# Walking through a binder design against a PAC2 family protein

The target is a PAC2 family protein from Propionibacteriaceae, and the sequence shown may be only one domain of it. The binder is a minibinder of 68 residues. Everything below, structures and rankings alike, was computed by predicting each complex and judging its interface; nothing was measured in a laboratory.

Target sequence: MLDPAELFNPEPHLESDEYPQPDGERPTLLITLGGYGDAGEAQELIGRQLSERLANHKLGTFDIDQLYDYAGQRPQIIFDRDHFTDYQKPEIALHKVTDDAGAGFFWLSGPEPALQWERMIASIEHVMDGFDIGRVLILQAVPAPTPHTRPIHVSGFASDPVLLGDRDGLPGTFQMSSPFIGLLTLRLGEHGKDVIGLAAHVPYYVAESGYPDAAIALLQQASSVSGLALPSDGSLAQSSETVNQTIEQQVAASAEAQQVVARLEQQYEQYMSHRQITPRANVPTAEEIGAEVEEFLKGLDDGDQPTD

Starting binder sequence: GLSYVPRVDEENGLVEVDIDFEDDEGRTVDVILKIPFEYLGDLDDPDLVASNIAFIVPIVVLYILAFQ

Predicted complex (target, then binder):
């Protein structure tokens, strides 16, 4: 493995920007490292809120050329008649931020690393040790079969499940292609760091556009978990009102959309009310279960047919 | 499209669901989802259990797709 410390390029005055006092609470590292799709543009909206509303400055950047898959996700550039201009350079950057109450925290933002995951994690850990960071809070949003008319559900994951307290995870065990934050959580947990991840569930039918309520829910829950004062008001709250009005107008104009929302509302309320039960002898058959799930997924995918 | 086949595992107190779906690039993804009975509501009510599985499966599928 190449030296992990060489991935991080500090700004010229990093050492003067302050290390926490030894007798203080260890600071939080907030992470918004993109994922597939950034549901509801939640990380983008969070990043805008933090950078525009809170005093902040960059501490350094990670060497993007070693971490980024340019062929897989090409950065944008403007072609102006006969020349190129305005290349949008991807950047993975560490910031020092001051919350609304004057407390300092660290913020790591940028695209998900595509390469050198073990080295990048070791580099993040070296940076964390240098700033005496003992707690990581990962913010993300995912599409979900939930309605826009109910509170945003936020599920959690952690390096140690006790860190979640009463916060829900996902309701099952499954194998998946690992995201970077999955390996990050495992490796940091192996080295005694506390990692908590929060996933806002964004209604799938609004997941590919800006959905401010996801960012608001994540900022509020991040504040509750960390004790930080992260703002979710202002232009973000105004955008929430505008987006919700637009969704309501679209739903009001479509009987089909109204039926989808009503079904999602019923399933959301049913699931939230009846998750826990003592096992009993009369478990449903595979055939009974399969019929109901195919009917639900028909509503998501429109025209899908059972394969059995 | 999406297909799945649930199986009851009474010994371990869970339902296994074999899920087969396509990602955004048309590649097939095969997943085994293990759902503890505690997430399934009243086990004496098969319509409720099926409804809960029908809600859980898309949550997991969409979560996996978010990180493809």
């Amino acid at each position: 493995m190449l030296d992990p410390a060489e991935l991080f390029n500090p700004e010229p005055h990093l050492e003067s920007d302050e290390y926490p006092q030894p007798d203080g609470e260890r600071p939080t590292l907030l992470i918004t490292l993109g994922g597939y799709g950034d549901a509801g543009e939640a990380q983008e909206l969070i990043g805008r809120q933090l950078s525009e509303r809170l005093a902040n400055h960059k501490l350094g950047t990670f060497d993007i050329d070693q971490l980024y898959d340019y062929a897989g996700q090409r950065p944008q550039i403007i072609f102006d008649r006969d020349h190129f201009t305005d290349y949008q350079k991807p950047e993975i950057a560490l910031h020092k931020v001051t919350d609304d109450a004057g407390a300092g925290f660290f913020w790591l933002s940028g695209p998900e690393p595509a390469l050198q995951w073990e080295r990048m994690i070791a580099s993040i850990e070296h940076v964390m040790d240098g700033f005496d960071i003992g707690r990581v809070l990962i913010l993300q949003a995912v599409p979900a079969p939930t309605p826009h008319t109910r509170p945003i559900h936020v599920s959690g994951f952690a390096s140690d499940p006790v860190l979640l307290g009463d916060r829900d995870g996902l309701p099952g065990t499954f194998q998946m292609s690992s995201p970077f934050i999955g390996l990050l959580t495992l490796r940091l947990g192996e080295h005694g760091k506390d990692v908590i991840g929060l996933a806002a569930h964004v209604p799938y039918y609004v997941a590919e556009s800006g959905y401010p309520d996801a960012a608001i829910a994540l900022l509020q829950q991040a504040s509750s978990v960390s004790g930080l004062a992260l703002p979710s008001d202002g232009s973000l709250a105004q955008s929430s009102e505008t987006v919700n009005q637009t969704i309501e107008q679209q739903v009001a104009a479509s009987a089909e959309a109204q039926q989808v929302v009503a079904r999602l509302e019923q399933q959301y309320e049913q699931y939230m009310s009846h998750r826990q039960i003592t096992p009993r002898a009369n478990v449903p058959t595979a055939e009974e279960i399969g019929a109901e799930v195919e009917e639900f997924l028909k509503g998501l995918d429109d025209g899908d047919q059972p394969t059995d | 499209g999406l297909s799945y086949v649930p199986r009851v595992d009474e010994e371990n107190g869970l339902v296994e669901v074999d899920i087969d779906f396509e990602d955004d690039e048309g590649r097939t993804v095969d997943v085994i989802l293990k759902i503890p009975f505690e997430y399934l509501g009243d086990l004496d009510d098969p319509d409720l259990v099926a409804s809960n599985i029908a809600f859980i499966v898309p949550i997991v599928v969409l979560y996996i797709l978010a990180f493809q």

The site on the target combines several surfaces. One helix offers I289, V293 and L297, a greasy stripe with the acidic E292 beside it. Another offers Q267, Y268, Q270 and Y271. Between and around them lie a strand segment with V142, P143 and A144, and a loop running through P171, G172, T173 and F174. R280 adds positive charge at one edge.

The starting binder met this site with three elements. Its first strand set L2, Y4 and P6 against the I289 helix. Its third strand ran beside the target's 172–174 loop, where L33 packed on G172 and F174 while the backbones of K34 and the target's T173 hydrogen-bonded. Its long helix supplied most of the remaining contacts, including F55 on P145 and Y271, I56 on P171 and Y271, and Y63 on V142, F174 and M176. This design was the first parent. Each candidate below was compared with the parent of its moment, and replaced it only if it ranked higher.

Trial 1. The first candidate carried one swap, S to G at position 3, and it ranked lower than the parent, which stayed in place. S3 sits on the binder's first strand and had no steady contact with the target; neither did G3. The change showed next door, where Y4 lost its packing on the target's G290 and its side-chain hydrogen bond to that residue's backbone. A likely reason is that glycine, lacking a side chain, made the strand more flexible and held Y4 less firmly.

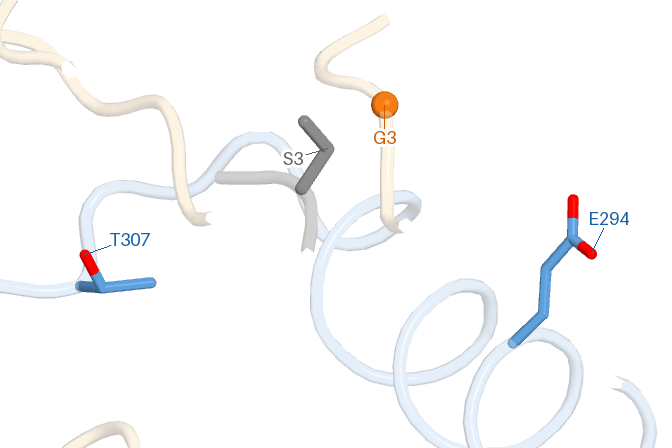
Close-up of S3G, with the old side chain gray, the new one orange, and the target's E294 and T307 blue. These views use one predicted model apiece and draw its polar contacts as dashes; the text follows the consensus of the predictions, so the two can differ.

Trial 2. With L to E at position 43, the candidate ranked level with the parent, so the swap was not kept. L43 lies in the loop before the binder's helix and had packed on the target's P279 and R280. E43 made only slight contact with R280, and the neighboring D44 lost its packing there. Glutamate's negative charge suits arginine in principle, but perhaps that attraction only offset the lost greasy contact.

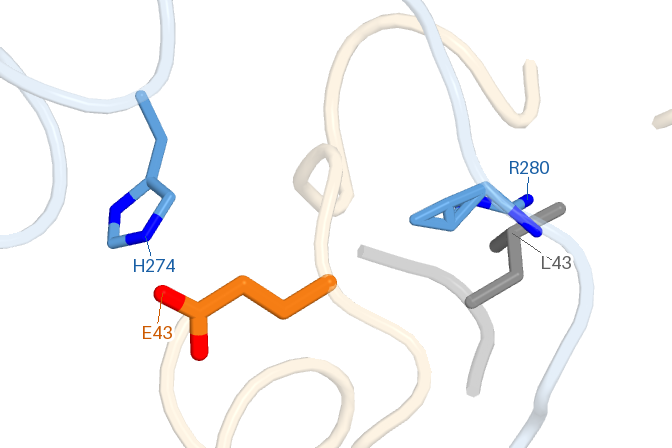
Close-up of L43E, with the old binder laid onto the new pose and the target's H274 and R280 drawn.

Trial 3. Two swaps came together, Y to F at position 4 and L to N at position 33, and the pair was expected to be a weaker binder than the parent. It was set aside. On the first strand, Y4 had packed on I289, G290, V293 and E294 and hydrogen-bonded to the backbones of G290 and V293; F4 kept V293, gained L297 and made no hydrogen bonds. On the third strand, L33 had packed on G172 and F174; N33 kept F174 and hydrogen-bonded to the backbones of P171 and T173. Losing a greasy side chain beside F174 may have cost more than the new polar contacts returned, but this candidate alone cannot divide the blame.

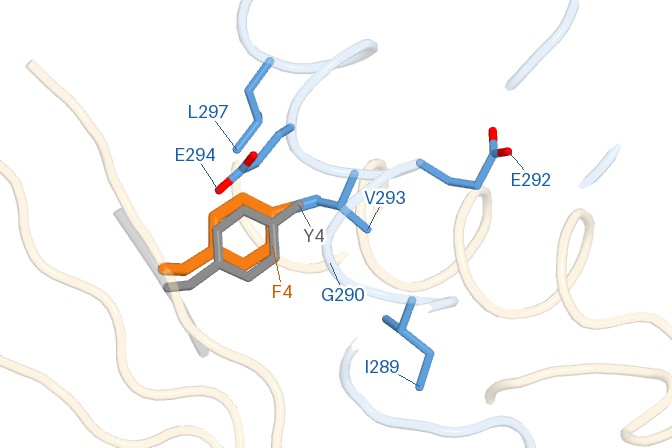
Close-up of Y4F, with the target's I289, G290, V293 and L297 among the residues drawn.

Trial 4. Position 43 was changed again, this time L to K, and the candidate ranked about the same as the parent, which remained. K43 had no steady contact in place of L43's packing on P279 and R280. The whole pose also shifted, and L2 and Y4 lost some of their contacts on the I289 helix. Lysine and R280 are both positively charged, so the lack of contact is unsurprising, though the contacts do not explain why the ranking held.

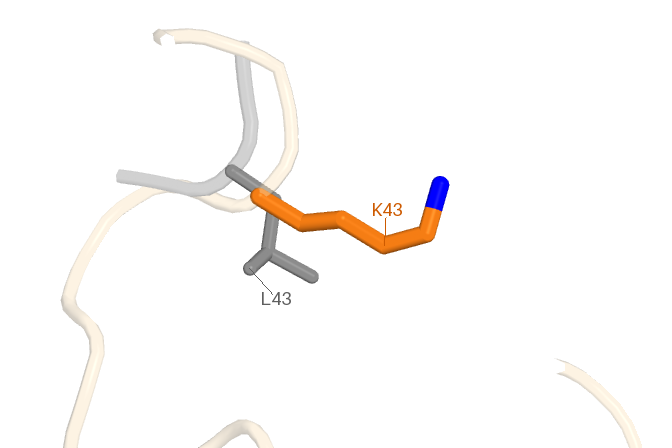
Close-up of L43K, with the old binder laid onto the new pose; no target residue is close enough to be drawn.

Trial 5. This candidate combined I to T at position 59 with A to S at position 66, and it ranked higher than the parent. Both swaps were carried forward. The two residues lie on the binder's helix. T59 still packed on P145, as I59 had, while S66 kept A66's contact with V142 and added P143. Elsewhere, F55 gained T146 but lost Y268, and L62 gained Y204. Both new side chains are small and carry a hydroxyl, which may suit the partly exposed edge of this contact; how much each contributed is unknown.

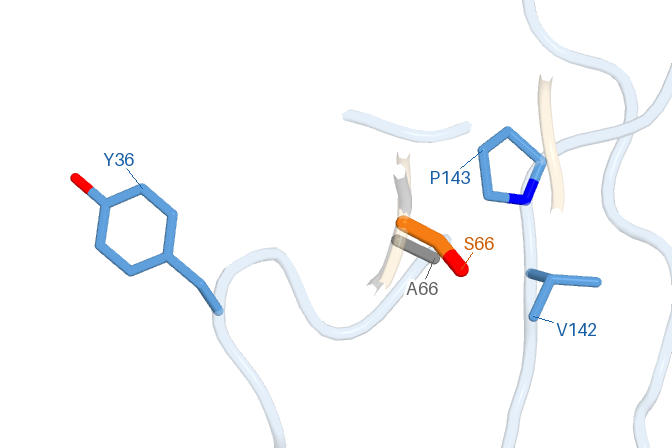
Close-up of A66S, with the target's Y36, V142 and P143 drawn.

Trial 6. Here E became L at position 10 and Y became R at position 39, with no real change in ranking, so the parent stood. E10, in a loop, had only grazed the target's A281, and L10 made no steady contact. Y39, in the loop after the third strand, had packed on P171, Y271 and R275; R39 kept only P171. Arginine beside R275 would be expected to feel repulsion between like charges, yet the predicted cost, if any, was too small to show in the pair.

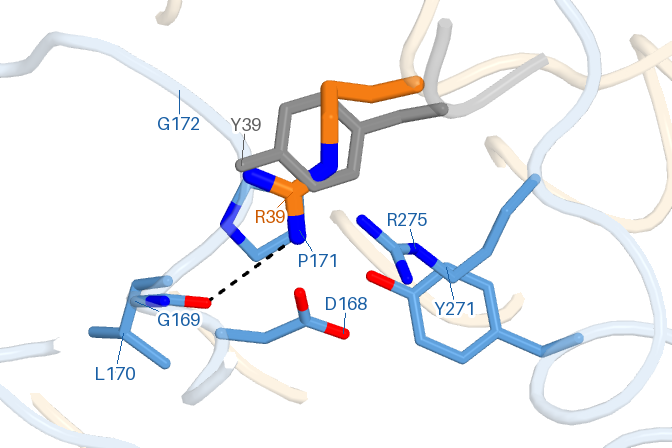
Close-up of Y39R, with the target's P171, Y271 and R275 among the residues drawn.

Trial 7. The swap Y to F at position 4 now came alone, on the parent that carried T59 and S66. The candidate was expected to bind about as strongly as that parent, and was not adopted. Y4 had hydrogen-bonded to the backbones of I289 and G290 and packed on I289, G290 and V293. F4 gave up the hydrogen bonds, which need tyrosine's hydroxyl, and packed on V293 and L297. Its aromatic ring still met the greasy stripe, which may be what counts most. That casts more suspicion on N33 in the earlier pair, although the parents differed.

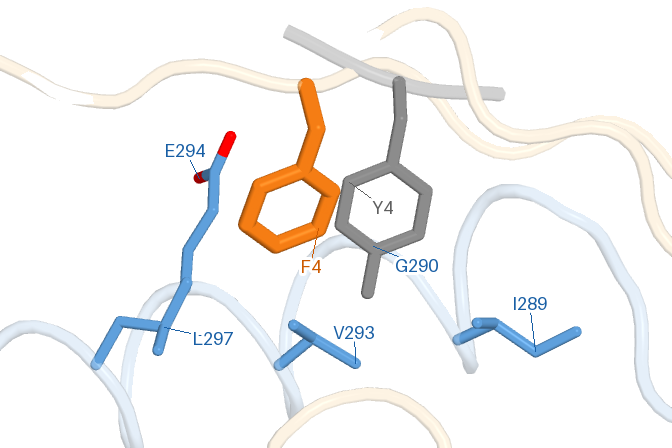
Close-up of Y4F, with the target's I289, G290, V293, E294 and L297 drawn.

Trial 8. Swapping L to E at position 65 left the ranking essentially unchanged, and the parent kept its place. L65, late in the binder's helix, had only brushed the target's L300, and E65 had no steady contact. S66 lost its packing on V142, and D44 its salt bridge with R280. With so little contact at position 65 to begin with, a charged side chain probably had little to disturb.

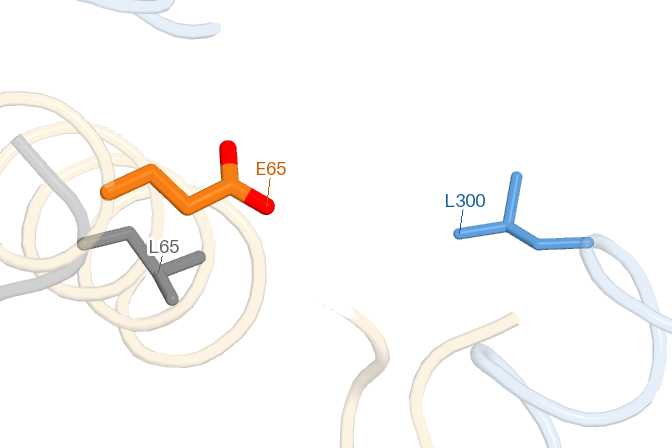
Close-up of L65E, with the target's L300 drawn.

Trial 9. A single swap, V to T at position 31, gave a candidate that ranked higher than the parent, and T31 was carried forward. This residue is on the third strand, near the target's 172–175 loop. V31 had only skimmed F174 and Q175, whereas T31 hydrogen-bonded through its side chain to the backbone of Q175. Threonine is close to valine in size but has a hydroxyl, so the likeliest gain is a polar contact at almost no cost in shape.

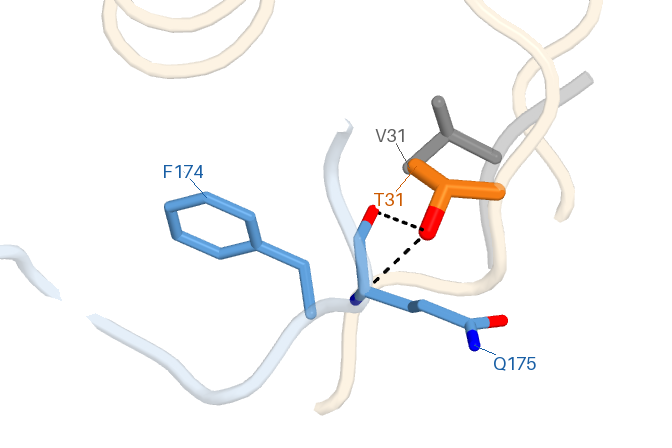
Close-up of V31T, with the target's F174 and Q175 drawn.

Trial 10. E to D at position 22 produced a candidate that tied with the parent, and the swap was dropped. On the second strand, E22 had lain at the margin of the interface, just reaching the target's D301, and D22 did the same. Both side chains are negatively charged, as is D301, so the swap left the chemistry much as it was.

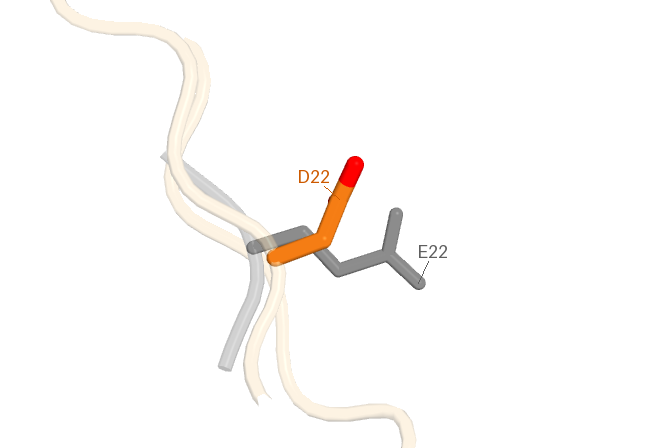
Close-up of E22D; no target residue is close enough to be drawn.

Trial 11. Two helix swaps were made at once, V to S at position 49 and A to L at position 54, and the candidate ranked far lower than the parent, which was retained. S49 still packed on P284, as V49 had. A54 had packed on E292, while the larger L54 reached Q267 and F296 instead. The contact count does not explain so large a drop. Leucine's extra bulk may have strained a close-fitting stretch of helix, but serine could share the fault.

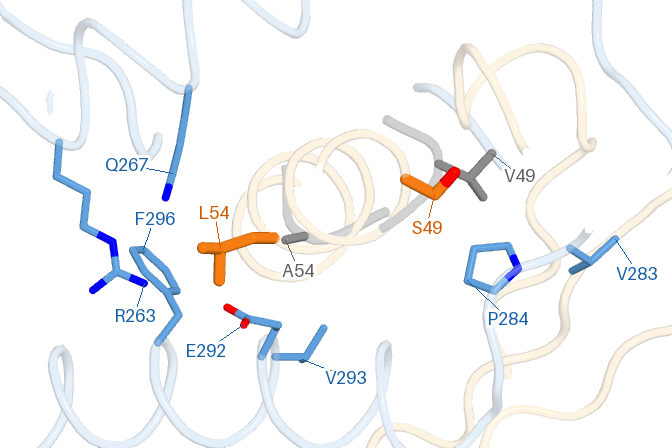
Close-up of A54L and V49S, with the target's Q267, P284, E292 and F296 among the residues drawn.

Trial 12. When Y was changed to F at position 39, the candidate ranked on a par with the parent and was not taken up. Y39 had packed on P171 and R275; F39 kept both and added Y271. The two side chains differ only by a hydroxyl, and Y39 had made no side-chain hydrogen bond for phenylalanine to lose, which fits the flat result.

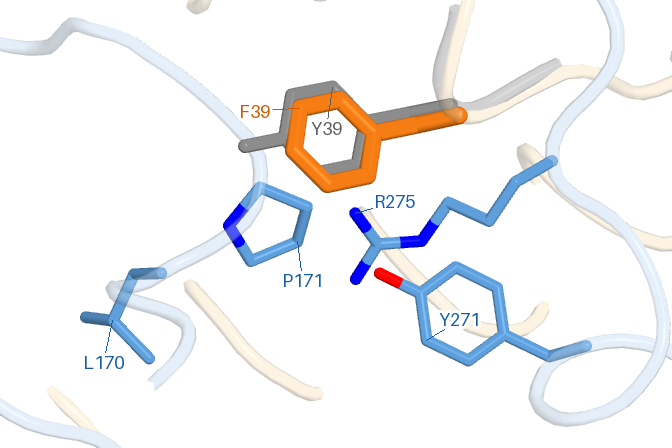
Close-up of Y39F, with the target's L170, P171, Y271 and R275 drawn.

Trial 13. The swap P to M at position 58 was expected to make a stronger binder than the parent, and M58 was carried forward. In the binder's helix, P58 had packed on P145 and F296; M58 kept P145 but not F296, and the pose shifted. The gain therefore does not come from added contacts at this position. Proline disrupts regular helix hydrogen bonding and methionine does not, so a steadier helix is a reasonable inference.

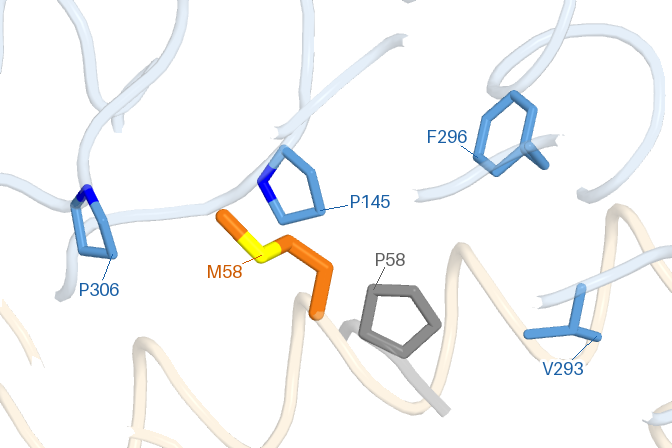
Close-up of P58M, with the target's P145, V293, F296 and P306 drawn.

Trial 14. Replacing G with S at position 41 gave a candidate that ranked lower, and the parent was kept. G41, in the loop leading to the helix, had lightly touched the target's H274. S41 packed on P284 instead, the pose shifted, and I53 picked up F296. These new contacts did not bring a better ranking. Glycine can adopt backbone shapes that other residues find difficult, so this loop may depend on it.

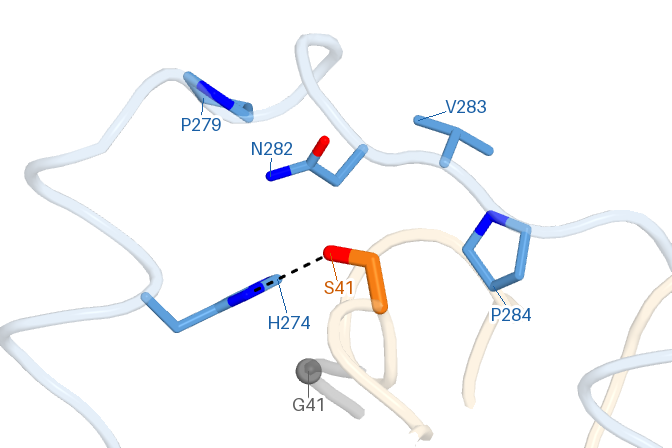
Close-up of G41S, with the old binder laid onto the new pose and the target's H274 and P284 among the residues drawn.

Trial 15. E to F at position 10 was predicted to weaken binding, and the parent stayed. Neither E10 nor F10 had a steady contact with the target, so the contacts do not explain the fall. One possibility is that a large greasy ring left without a partner is unfavorable in this loop.

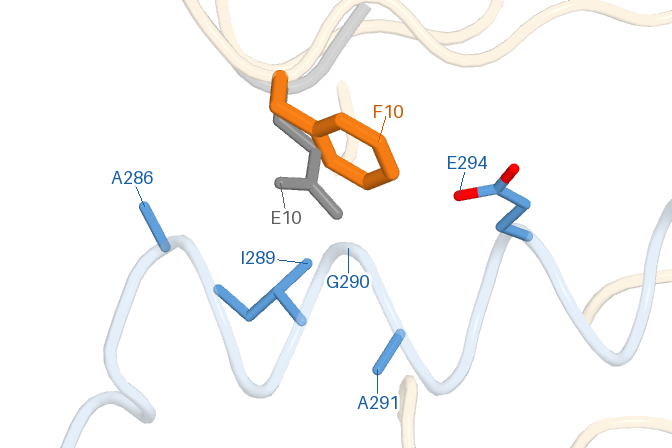
Close-up of E10F, with the old binder laid onto the new pose and the target's A286, I289, G290 and E294 among the residues drawn.

Trial 16. The candidate with I to W at position 35 ranked far lower than the parent, and the swap was rejected. I35, on the third strand, had made slight contact with P171, and W35 made equally slight contact with G172. The pose shifted and S66 lost its packing on V142. Tryptophan is much bulkier than isoleucine, and probably did not fit where the strand runs close to the target's loop.

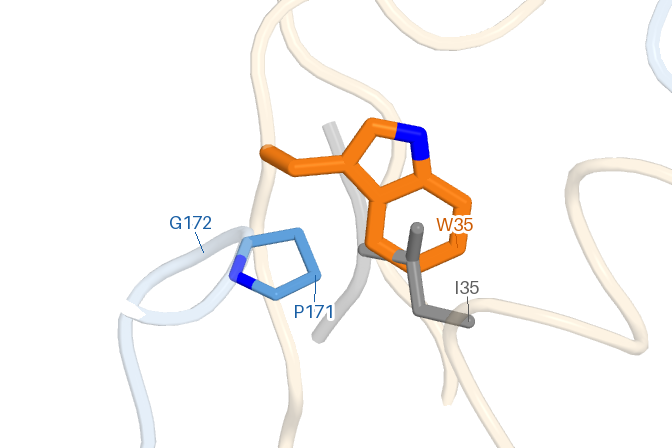
Close-up of I35W, with the target's P171 and G172 drawn.

The best design overall was thus the parent left standing after trial 13, carrying T31, M58, T59 and S66. It ranked far higher than the starting binder.

Final binder sequence: GLSYVPRVDEENGLVEVDIDFEDDEGRTVDTILKIPFEYLGDLDDPDLVASNIAFIVMTVVLYILSFQ

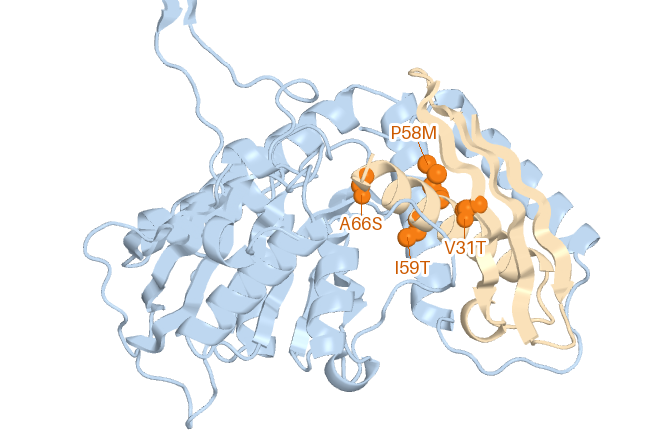
The whole final complex, with the target pale blue, the binder pale orange, and the side chains that differ from the start shown as orange spheres.

What does this target want from a binder? The predictions favor a greasy, partly aromatic helix. In the final model, F55 and I56 meet the target's Y271, Y63 and F67 meet M176, and L62 covers P143 and A144. These positions were never varied, so their importance is read from contacts alone. At position 58, methionine is favored over proline. Threonine at 59 and serine at 66 are favored as a pair, with their separate shares unknown.

Along the third strand, the favored choice at position 31 is threonine, which can hydrogen-bond to Q175's backbone while keeping valine's approximate size. L33 suits the greasy surface of F174; asparagine there is doubtful, having been tried only alongside Y4F. Position 35 favors isoleucine and warns strongly against tryptophan. On the first strand, an aromatic side chain at position 4 suits the I289 helix, with or without tyrosine's hydroxyl, and serine is preferred to glycine at position 3.

Some positions are forgiving. Position 43 accepted either charge, and 22 and 65 tolerated their swaps. Position 39 accepted phenylalanine, and arginine when paired with E10L; all three side chains kept P171. The main things to avoid are replacing G41 with serine, placing phenylalanine at position 10, and combining V49S with A54L, a costly pair whose culprit remains unresolved. A wider lesson is that new contacts alone did not guarantee a better ranking: fit and backbone shape seem to matter as well.